Client: My target is a DNA-directed DNA polymerase from Rhizobiaceae, possibly just one domain of it, and the site is a mostly helical patch.

The target sequence is: MTDIHSFDPAWEGIRPLIEKVWGYCDANDISAKTVTLKVKYANFTQITRSKTTAMPFGSFFDLEDTVKSLLEAIFPVSRGIRLLGVTLSSLERKSAEREPPQLLLFT

The starting binder is this nanobody: QVQLVESGGALVQPGGSLRLSCAASGFISGIITMRWYRQAPGKEREWVAGMSVYTGTKSYEDSVKGRFTISRDDARNTVYLQMNSLKPEDTAVYYCNVFARGYYWGQGTQVTVSS

Computed backbone of the complex, before any changes:
Amino acid sequence: MTDIHSFDPAWEGIRPLIEKVWGYCDANDISAKTVTLKVKYANFTQITRSKTTAMPFGSFFDLEDTVKSLLEAIFPVSRGIRLLGVTLSSLERKSAEREPPQLLLFT
Amino acid sequence: QVQLVESGGALVQPGGSLRLSCAASGFISGIITMRWYRQAPGKEREWVAGMSVYTGTKSYEDSVKGRFTISRDDARNTVYLQMNSLKPEDTAVYYCNVFARGYYWGQGTQVTVSS
């Protein structure tokens, strides 16, 4: 793979990964509050950049916009990018129906 | 425009089986996730099953685990929900859903489980 030196090819490379992690959440009926961008450079040094939100990402576009912002912030780069990764964490199960919190009082 | 169409809904007795099918009217590029939802009268629509094309992983809502199976026929681009050991609680309209850079929904098919 040719190393990546600018935003546009990096974005084109990472977009399918965003779709895949979102799809994983959809398939498992879960949501996420944290996304982490991983960047490994040609010299094998690695950085990560994360964003945690107060509420789970509400739409695919919210997640996509967040990753785009994280990616924009790492440019310009002094070395080529060898590897890009996306991870979702702080996972929460979506409720099939909202149930009120249950408070039990034993008397 | 591409549409999803569910079929296979019917009236069955408790303990019976049904297989629901979901077919697209055309080609959908880049399918990532396939899911089934259901909505019983007076209730919110709820997730039933999901499958990731990327990993092949299948997941199920707790009340249907072991009874329902989501599957895909890649050659026909068709999604199935095999429903065994049906209970009256499974009575609902069942909806197919696909994620491929956007969401596609079917119109629903009625499943009724009653004596």
């Amino acid at each position: 793979m040719t190393d990546i030196h600018s935003f546009d090819p990096a974005w084109e490379g990472i977009r399918p990964l965003i779709e895949k992690v979102w799809g994983y959440c959809d398939a498992n009926d879960i949501s996420a509050k944290t996304v982490t961008l991983k960047v490994k450079y040609a010299n094998f040094t690695q950085i990560t950049r994360s964003k945690t939100t107060a509420m789970p990402f509400g739409s695919f576009f919210d997640l996509e916009d967040t990753v785009k912002s994280l990616l924009e912030a790492i440019f310009p780069v002094s070395r080529g990018i060898r590897l890009l990764g996306v991870t979702l964490s702080s996972l929460e199960r979506k409720s099939a129906e909202r149930e009120p919190p249950q408070l039990l009082l034993f008397t | 425009q591409v549409q999803l169409v569910e079929s296979g809904g019917a009236l069955v007795q408790p303990g019976g089986s049904l297989r629901l099918s979901c077919a697209a009217s055309g080609f959908i590029s880049g399918i990532i996730t396939m899911r089934w939802y259901r909505q019983a009268p007076g209730k919110e629509r709820e997730w039933v099953a999901g499958m990731s094309v990327y990993t092949g992983t299948k997941s199920y809502e707790d009340s249907v685990k072991g009874r329902f199976t989501i599957s895909r026929d890649d050659a026909r681009n068709t999604v199935y929900l095999q429903m065994n050991s049906l209970k009256p609680e499974d009575t609902a309209v069942y909806y197919c859903n696909v994620f491929a850079r956007g969401y596609y929904w079917g119109q629903g098919t009625q499943v009724t489980v009653s004596s």

Consultant: All structures and binding effects here come from computation, and none from measurement. Numbering runs sequentially along each chain, without an antibody scheme. The nanobody's binding loops, CDR1, CDR2 and CDR3, sit mainly against the target stretch from Glu19 to Asn28. Each trial makes replacements in the current lead, meaning the best design so far, and is compared with it.

Client: The first trial changes arginine 101 to glutamine in CDR3. The arginine lies against target Glu19 and forms a salt bridge with it. Could you check whether this gives the target a stronger predicted partner?

Consultant: No, a far weaker one. The variant has no reliably predicted position on the target. Glutamine can hydrogen-bond but has no charge, so losing the attraction to Glu19 is the likely cause.

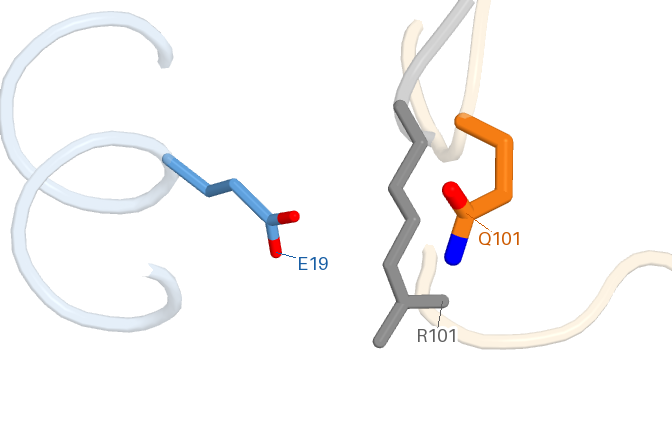
Arginine 101 to glutamine, overlaid on the earlier pose near Glu19, with the old side chain gray, the new one orange and target residues blue. Each close-up shows one of several predicted models, with close polar atoms joined by dashes; some don't hold up in repeat predictions, and the text doesn't count them.

Client: In CDR1, Arg35 makes a salt bridge to target Asp26 but also lies near target Lys94. Judge arginine 35 to lysine: does predicted binding drop?

Consultant: No, it climbs, and this becomes the current lead. Lys35 keeps the bridge without the close approach to Lys94, which probably eases repulsion between positive charges. Binder Thr33 also trades its hydrogen bond to the target's Gly23 backbone for one to Asp26, and binder Arg101 gains contact with target Phe60.

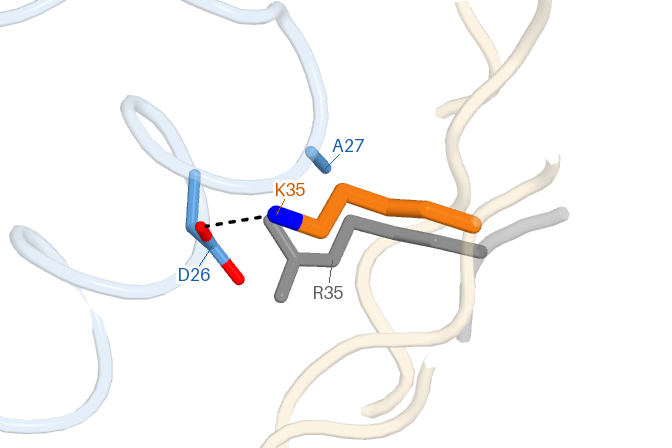
Arginine 35 to lysine, with target Asp26 and Ala27.

Client: Besides that hydrogen bond, Thr33 in CDR1 rests on target Gly23, Asp26 and Ala27. Suppose I say that changing threonine 33 to tyrosine would impair recognition. True?

Consultant: True, predicted recognition is severely impaired, and no dependable binding arrangement emerges. The target's small glycine and alanine let the binder come close to the helix, probably too close to fit an aromatic ring.

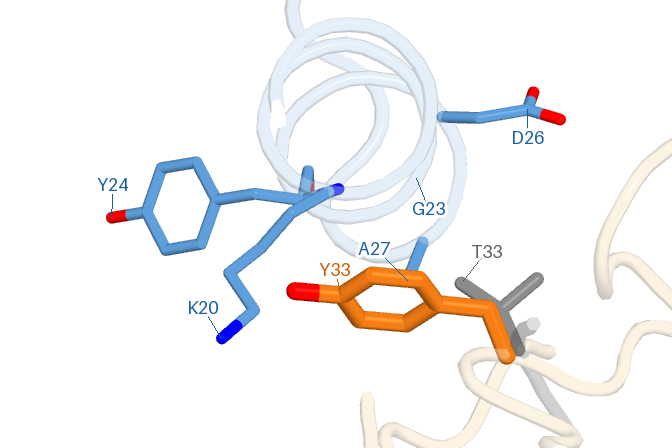
Threonine 33 to tyrosine, with target Lys20, Gly23, Tyr24, Asp26 and Ala27.

Client: Next come serine 52 to alanine and threonine 55 to serine in CDR2, with glycine 102 to serine in CDR3. Ser52 grazes target Gly23 and Ala27, while the others have no lasting contact. Frankly, is this bad news for binding?

Consultant: No, good news: predicted binding rises, and all three join Lys35 in the current lead. Ala52 still only grazes the same residues, and Ser55 and Ser102 find no regular partner. The contacts don't explain the gain, and no single replacement can take the credit.

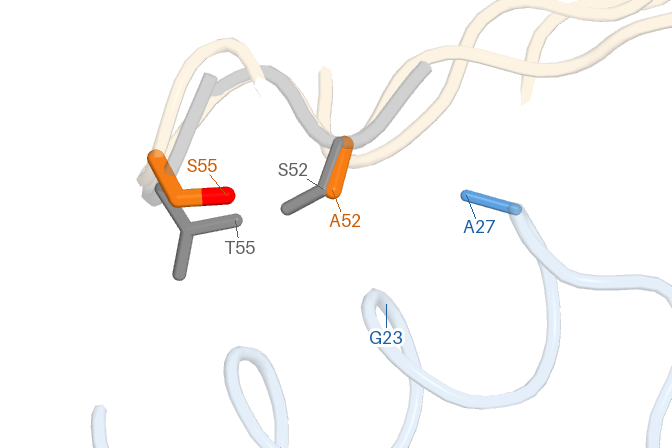
Serine 52 to alanine and threonine 55 to serine, with target Gly23 and Ala27.

Client: Ile32 in CDR1 leans on target Glu19. Is it true that changing isoleucine 32 to serine would leave binding unaffected?

Consultant: No, binding is predicted to drop sharply. Ser32 only brushes target Glu19 and Gly23. Binder Thr33 swaps its packing on Gly23 for a backbone hydrogen bond, and binder Arg101 settles against Glu19, but these don't compensate. Isoleucine's bulk probably covers the carbon portion of the glutamate in a way serine cannot.

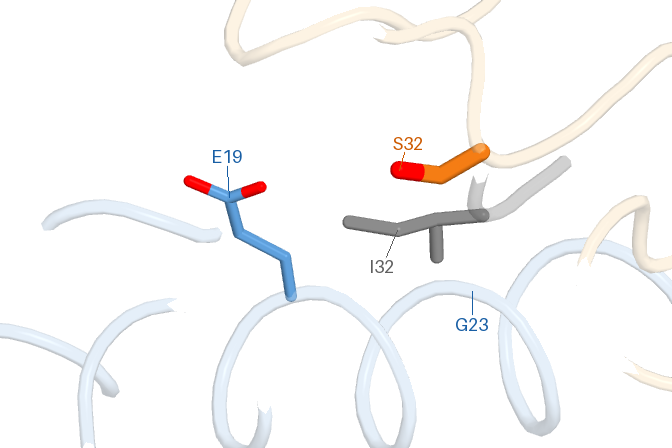
Isoleucine 32 to serine, with target Glu19 and Gly23.

Client: Binder Lys35 holds its salt bridge to target Asp26. Would changing lysine 35 to glutamine give the target a stronger partner than the current lead?

Consultant: No, the prediction is a much weaker one, which cannot be placed on the target with confidence. Glutamine is fairly long and polar but neutral, suggesting that Asp26 needs a positive charge opposite it.

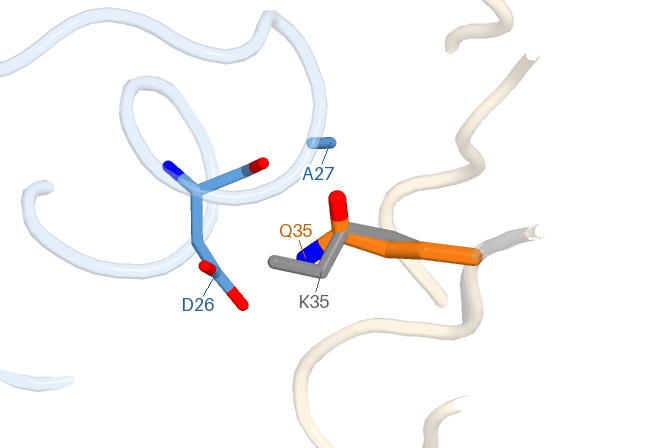
Lysine 35 to glutamine, overlaid on the earlier pose near target Asp26 and Ala27.

Client: This trial combines isoleucine 32 to valine, tyrosine 54 to asparagine and serine 59 to asparagine. Ile32 contacts target Glu19. In CDR2, Tyr54 lies against target Lys20, while Ser59 touches target Asn28 and hydrogen-bonds to the Ala27 backbone. In your judgment, does binding drop?

Consultant: Yes, it drops in the prediction. Val32 still meets Glu19 and Asn59 hydrogen-bonds to Asn28, but Asn54 scarcely reaches Lys20, and binder Arg101 leaves target Phe60. Reduced packing may be responsible, though the replacements' effects can't be separated.

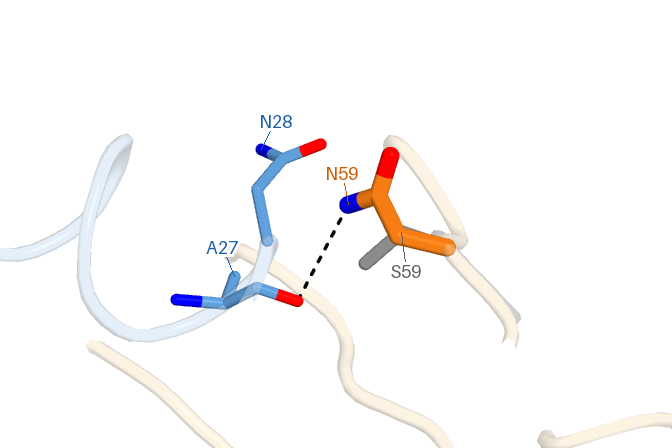
Serine 59 to asparagine, with target Ala27 and Asn28.

Client: Take tyrosine 54 to glycine alone, removing the ring that rests on target Lys20. The claim is that recognition would suffer. True?

Consultant: True, modelled recognition is impaired. Gly54 keeps no consistent contact with the target. The ring probably offers a useful surface for the lysine's carbon chain, and glycine may also loosen the loop.

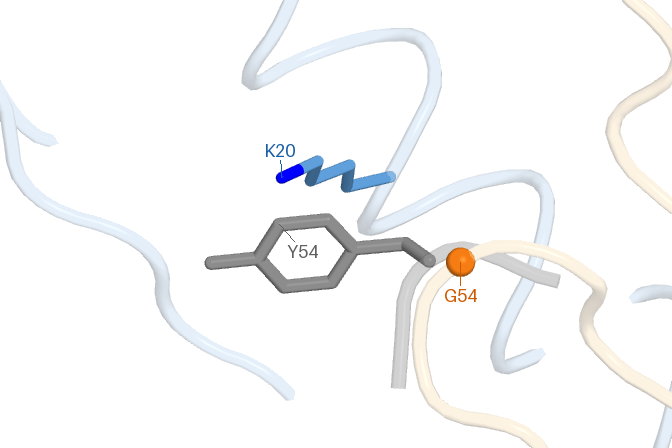
Tyrosine 54 to glycine, with target Lys20.

Client: Now threonine 33 to arginine, where the threonine sits over target Gly23 and Ala27 and hydrogen-bonds to Asp26. Plainly put, is that bad news?

Consultant: Yes, predicted binding suffers greatly, with no trustworthy placement of the nanobody. Arginine could in principle pair with Asp26, but it is probably too large for this spot.

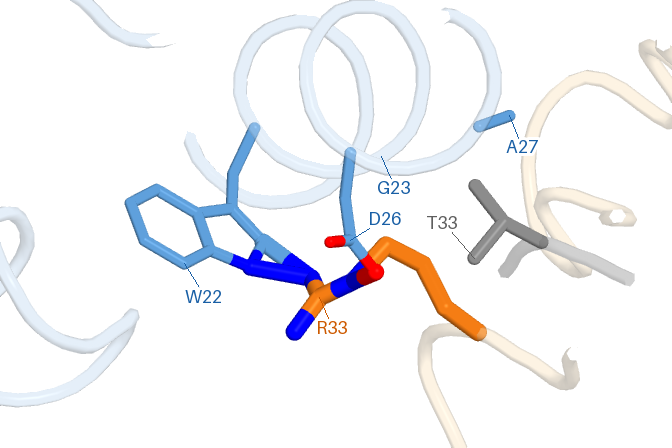
Threonine 33 to arginine, with target Trp22, Gly23, Asp26 and Ala27.

Client: Consider threonine 33 to serine, lysine 35 to arginine and alanine 100 to lysine. Thr33 and Lys35 both engage target Asp26, while Ala100 in CDR3 has no stable contact. Would binding be unaffected?

Consultant: No, it is expected to fall steeply, and the complex is too uncertain to assign contacts. Serine lacks threonine's methyl group, arginine undoes an earlier gain, and lysine adds bulk and charge to CDR3. Any of these could contribute.

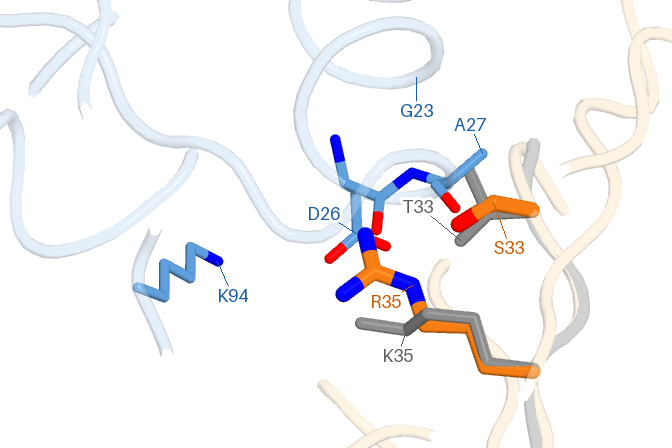
Threonine 33 to serine and lysine 35 to arginine, overlaid on the earlier pose near target Gly23, Asp26, Ala27 and Lys94.

Client: Could you check threonine 33 to histidine, at that same contact with target Gly23, Asp26 and Ala27? Does it make a stronger partner?

Consultant: No, a far weaker one by prediction, again without a convincing bound arrangement. Histidine, tyrosine and arginine differ chemically but are all larger than threonine, so crowding is the simplest shared explanation.

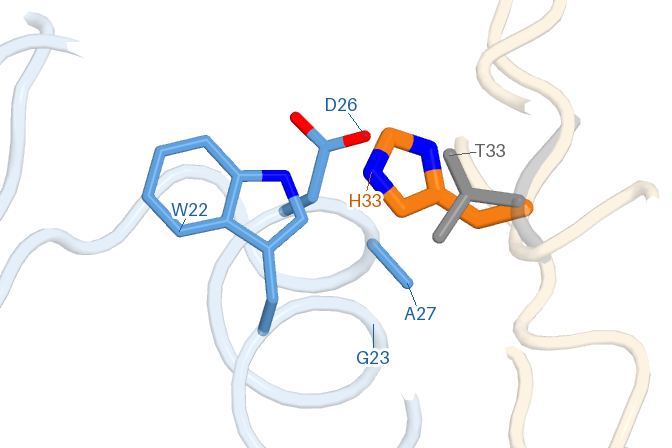
Threonine 33 to histidine, overlaid on the earlier pose near target Trp22, Gly23, Asp26 and Ala27.

Client: Judge isoleucine 32 to histidine, alanine 52 to methionine and tyrosine 103 to asparagine together. Ile32 meets target Glu19, Ala52 skims target Gly23 and Ala27, and Tyr103 in CDR3 hydrogen-bonds to target Trp22 and Asp26. Does binding drop?

Consultant: Yes, computed binding drops a long way. His32 hydrogen-bonds to Glu19 and Met52 reaches target Tyr24, but Asn103 loses its hold. Binder Thr33 also stops packing against Asp26, as does binder Tyr54 against target Lys20. The new contacts apparently cannot make up for those losses.

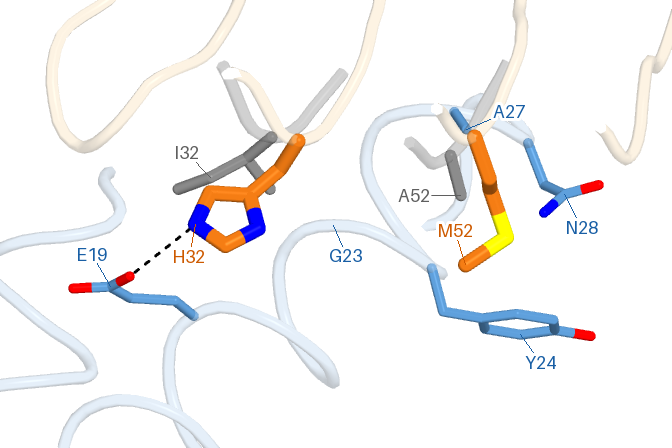
Alanine 52 to methionine and isoleucine 32 to histidine, with target Glu19, Gly23, Tyr24, Ala27 and Asn28.

Client: In the current lead, Arg101 bridges to target Glu19 and Glu64 and rests on Phe60, though the target's positive Arg15 is nearby. Is it true that changing arginine 101 to asparagine would impair recognition?

Consultant: True, predicted recognition weakens. The nanobody shifts, and Asn101 makes only a glancing contact with target Phe61. As with glutamine, a neutral amide seems unable to stand in for a long, positive side chain.

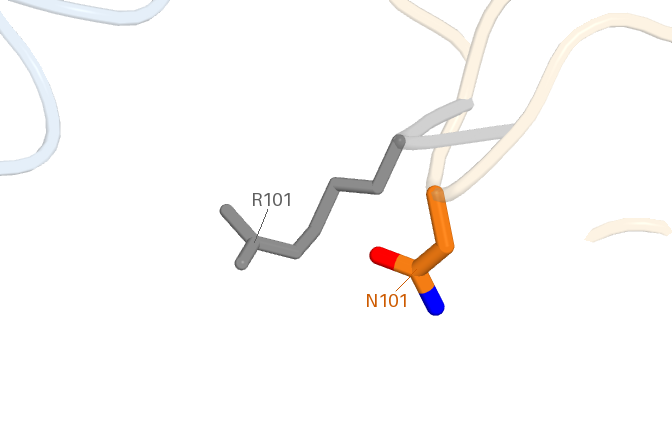
Arginine 101 to asparagine, with the earlier binder overlaid on the new pose.

Client: Be frank about tyrosine 54 to arginine, at the contact with target Lys20. Is it bad news for binding?

Consultant: Yes, modelled binding suffers. Arg54 hardly meets Lys20, although binder Ser59 gains a hydrogen bond to target Asn28. Lost ring packing would explain this result and the glycine one, and a positive charge facing lysine is unlikely to help.

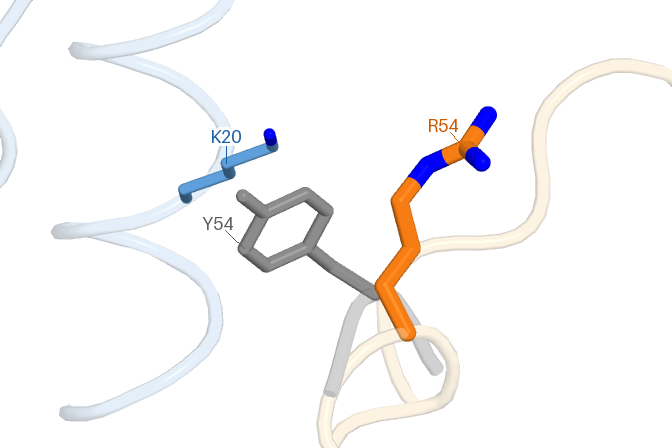
Tyrosine 54 to arginine, with target Lys20.

Client: Binder Tyr103 lies against target Asp26 and hydrogen-bonds to it and Trp22. Would changing tyrosine 103 to leucine leave binding as it is?

Consultant: No, predicted binding falls. Leu103 has no persistent contact, the nanobody moves, and binder Ser59 switches its hydrogen bond from the target's Ala27 backbone to Asn28. Leucine lacks both the reach and the hydroxyl that probably make tyrosine useful here.

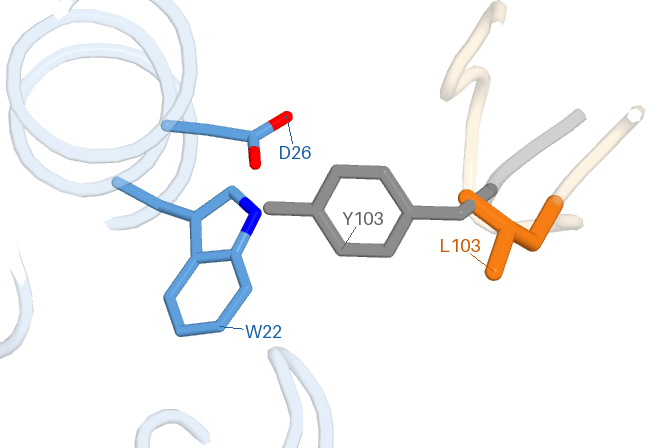
Tyrosine 103 to leucine, with target Trp22 and Asp26.

Client: Next are isoleucine 32 to leucine, methionine 51 to leucine and tyrosine 54 to serine. Ile32 and Tyr54 rest on target Glu19 and Lys20 respectively, and Met51 in CDR2 brushes target Ala27. Does the target get a stronger partner?

Consultant: No, a weaker one is predicted. Leu32 and Ser54 still pack against the same partners, and Leu51 still brushes Ala27, so the contacts offer no clear explanation. The fit may simply be less snug.

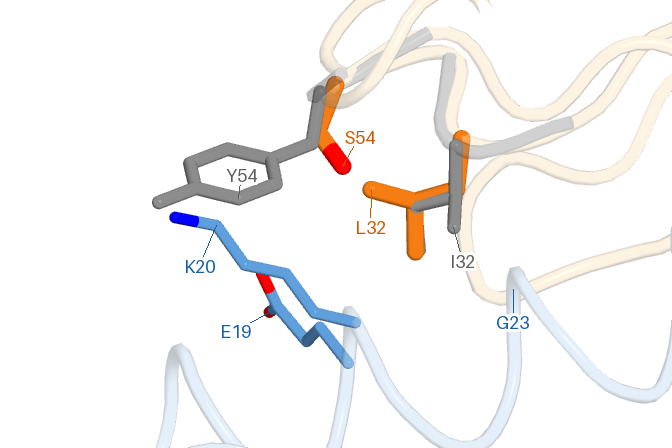
Isoleucine 32 to leucine and tyrosine 54 to serine, with target Glu19, Lys20 and Gly23.

Client: Assess glycine 50 to proline, tyrosine 54 to arginine and tyrosine 103 to phenylalanine. Gly50 in CDR2 just reaches target Ala27, Tyr54 meets target Lys20, and Tyr103 bonds to target Trp22 and Asp26. Does binding drop?

Consultant: Yes, predicted binding drops heavily, leaving no credible placement. Arg54 is already unfavorable alone, phenylalanine lacks the hydrogen-bonding hydroxyl, and proline may distort the backbone. Their shares of the loss are unknown.

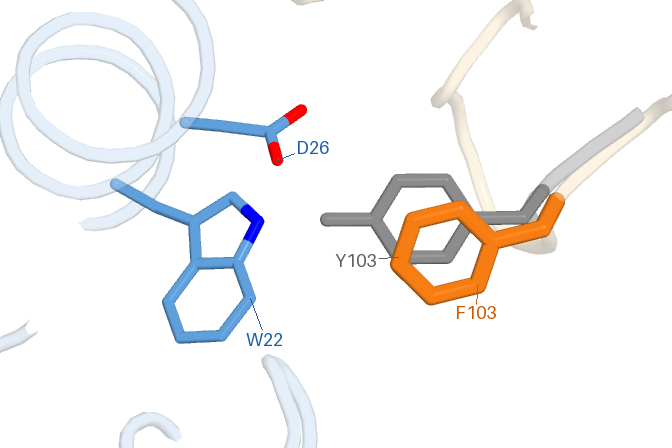
Tyrosine 103 to phenylalanine, overlaid on the earlier pose near target Trp22 and Asp26.

Client: Changing lysine 35 to arginine alone restores the starting residue at the salt bridge with target Asp26. Suppose I say that impairs recognition. True?

Consultant: True, computed recognition is poorer. Arg35 keeps the bridge, while binder Ser59 moves its hydrogen bond from the target's Ala27 backbone to Asn28. No close approach to target Lys94 appears this time, so repulsion is at most part of the story. Lysine's smaller tip may just fit better.

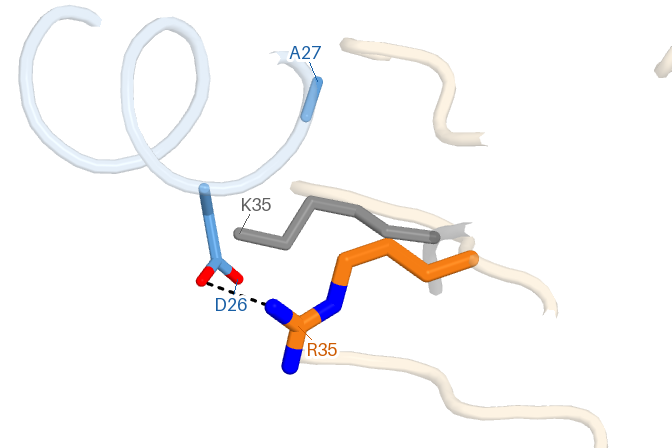
Lysine 35 to arginine, with target Asp26 and Ala27.

Client: Binder Met51 has only faint contact with target Ala27. Is it true that changing methionine 51 to tyrosine would leave binding unaffected?

Consultant: Yes, essentially unaffected in the prediction, so the current lead keeps methionine. The nanobody shifts, but Tyr51 touches Ala27 just as faintly, suggesting that this side chain contributes little to the interface.

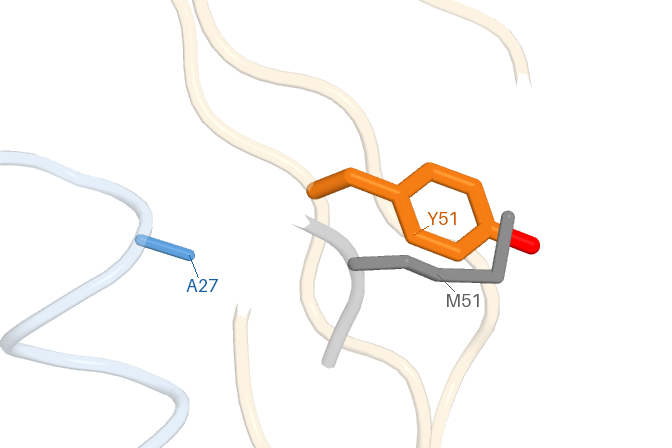
Methionine 51 to tyrosine, with target Ala27.

Client: Which design comes out best overall?

Consultant: The one carrying arginine 35 to lysine, serine 52 to alanine, threonine 55 to serine and glycine 102 to serine. Its predicted binding is far better than the starting design's, and its interface is modelled with confidence, though whether it really binds is unknown.

Its sequence is: QVQLVESGGALVQPGGSLRLSCAASGFISGIITMKWYRQAPGKEREWVAGMAVYSGTKSYEDSVKGRFTISRDDARNTVYLQMNSLKPEDTAVYYCNVFARSYYWGQGTQVTVSS

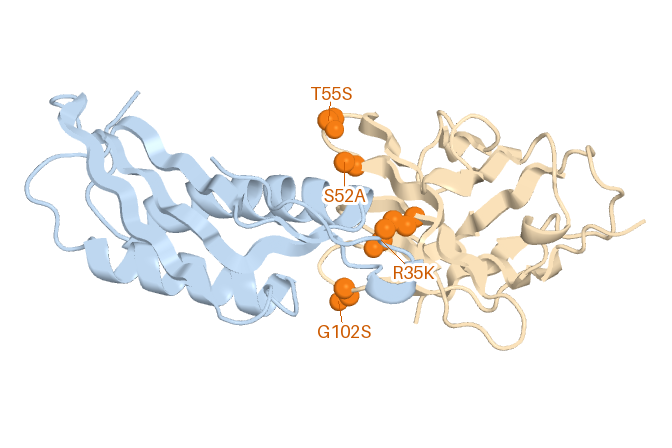
The whole final complex, with the target pale blue, the binder pale orange and side chains that differ from the start as orange spheres.

Client: So what does this target want from a binder?

Consultant: The predictions favor surrounding target Asp26 with complementary side chains. That means a positive charge at binder position 35, with lysine preferred over arginine, a compact hydrogen-bonding threonine at 33, and a tyrosine at 103 that also bonds to target Trp22. They favor a long, positive Arg101 reaching target Glu19 and Glu64, supported by hydrophobic Ile32 against Glu19 and aromatic Tyr54 against target Lys20.

Binder Ala52, Ser55 and Ser102 are supported only as a group. In the modelled complex, binder Phe99 also lies against target Trp22 and Phe60, framework Trp47 meets target Asn28 and Asp29, and framework Glu46 and Glu61 pair with target Arg98, but no trial tests their importance.

The predictions argue against bulky residues at binder position 33, neutral amides at 35 or 101, a small polar residue at 32, and giving up the tyrosine at 54 or 103.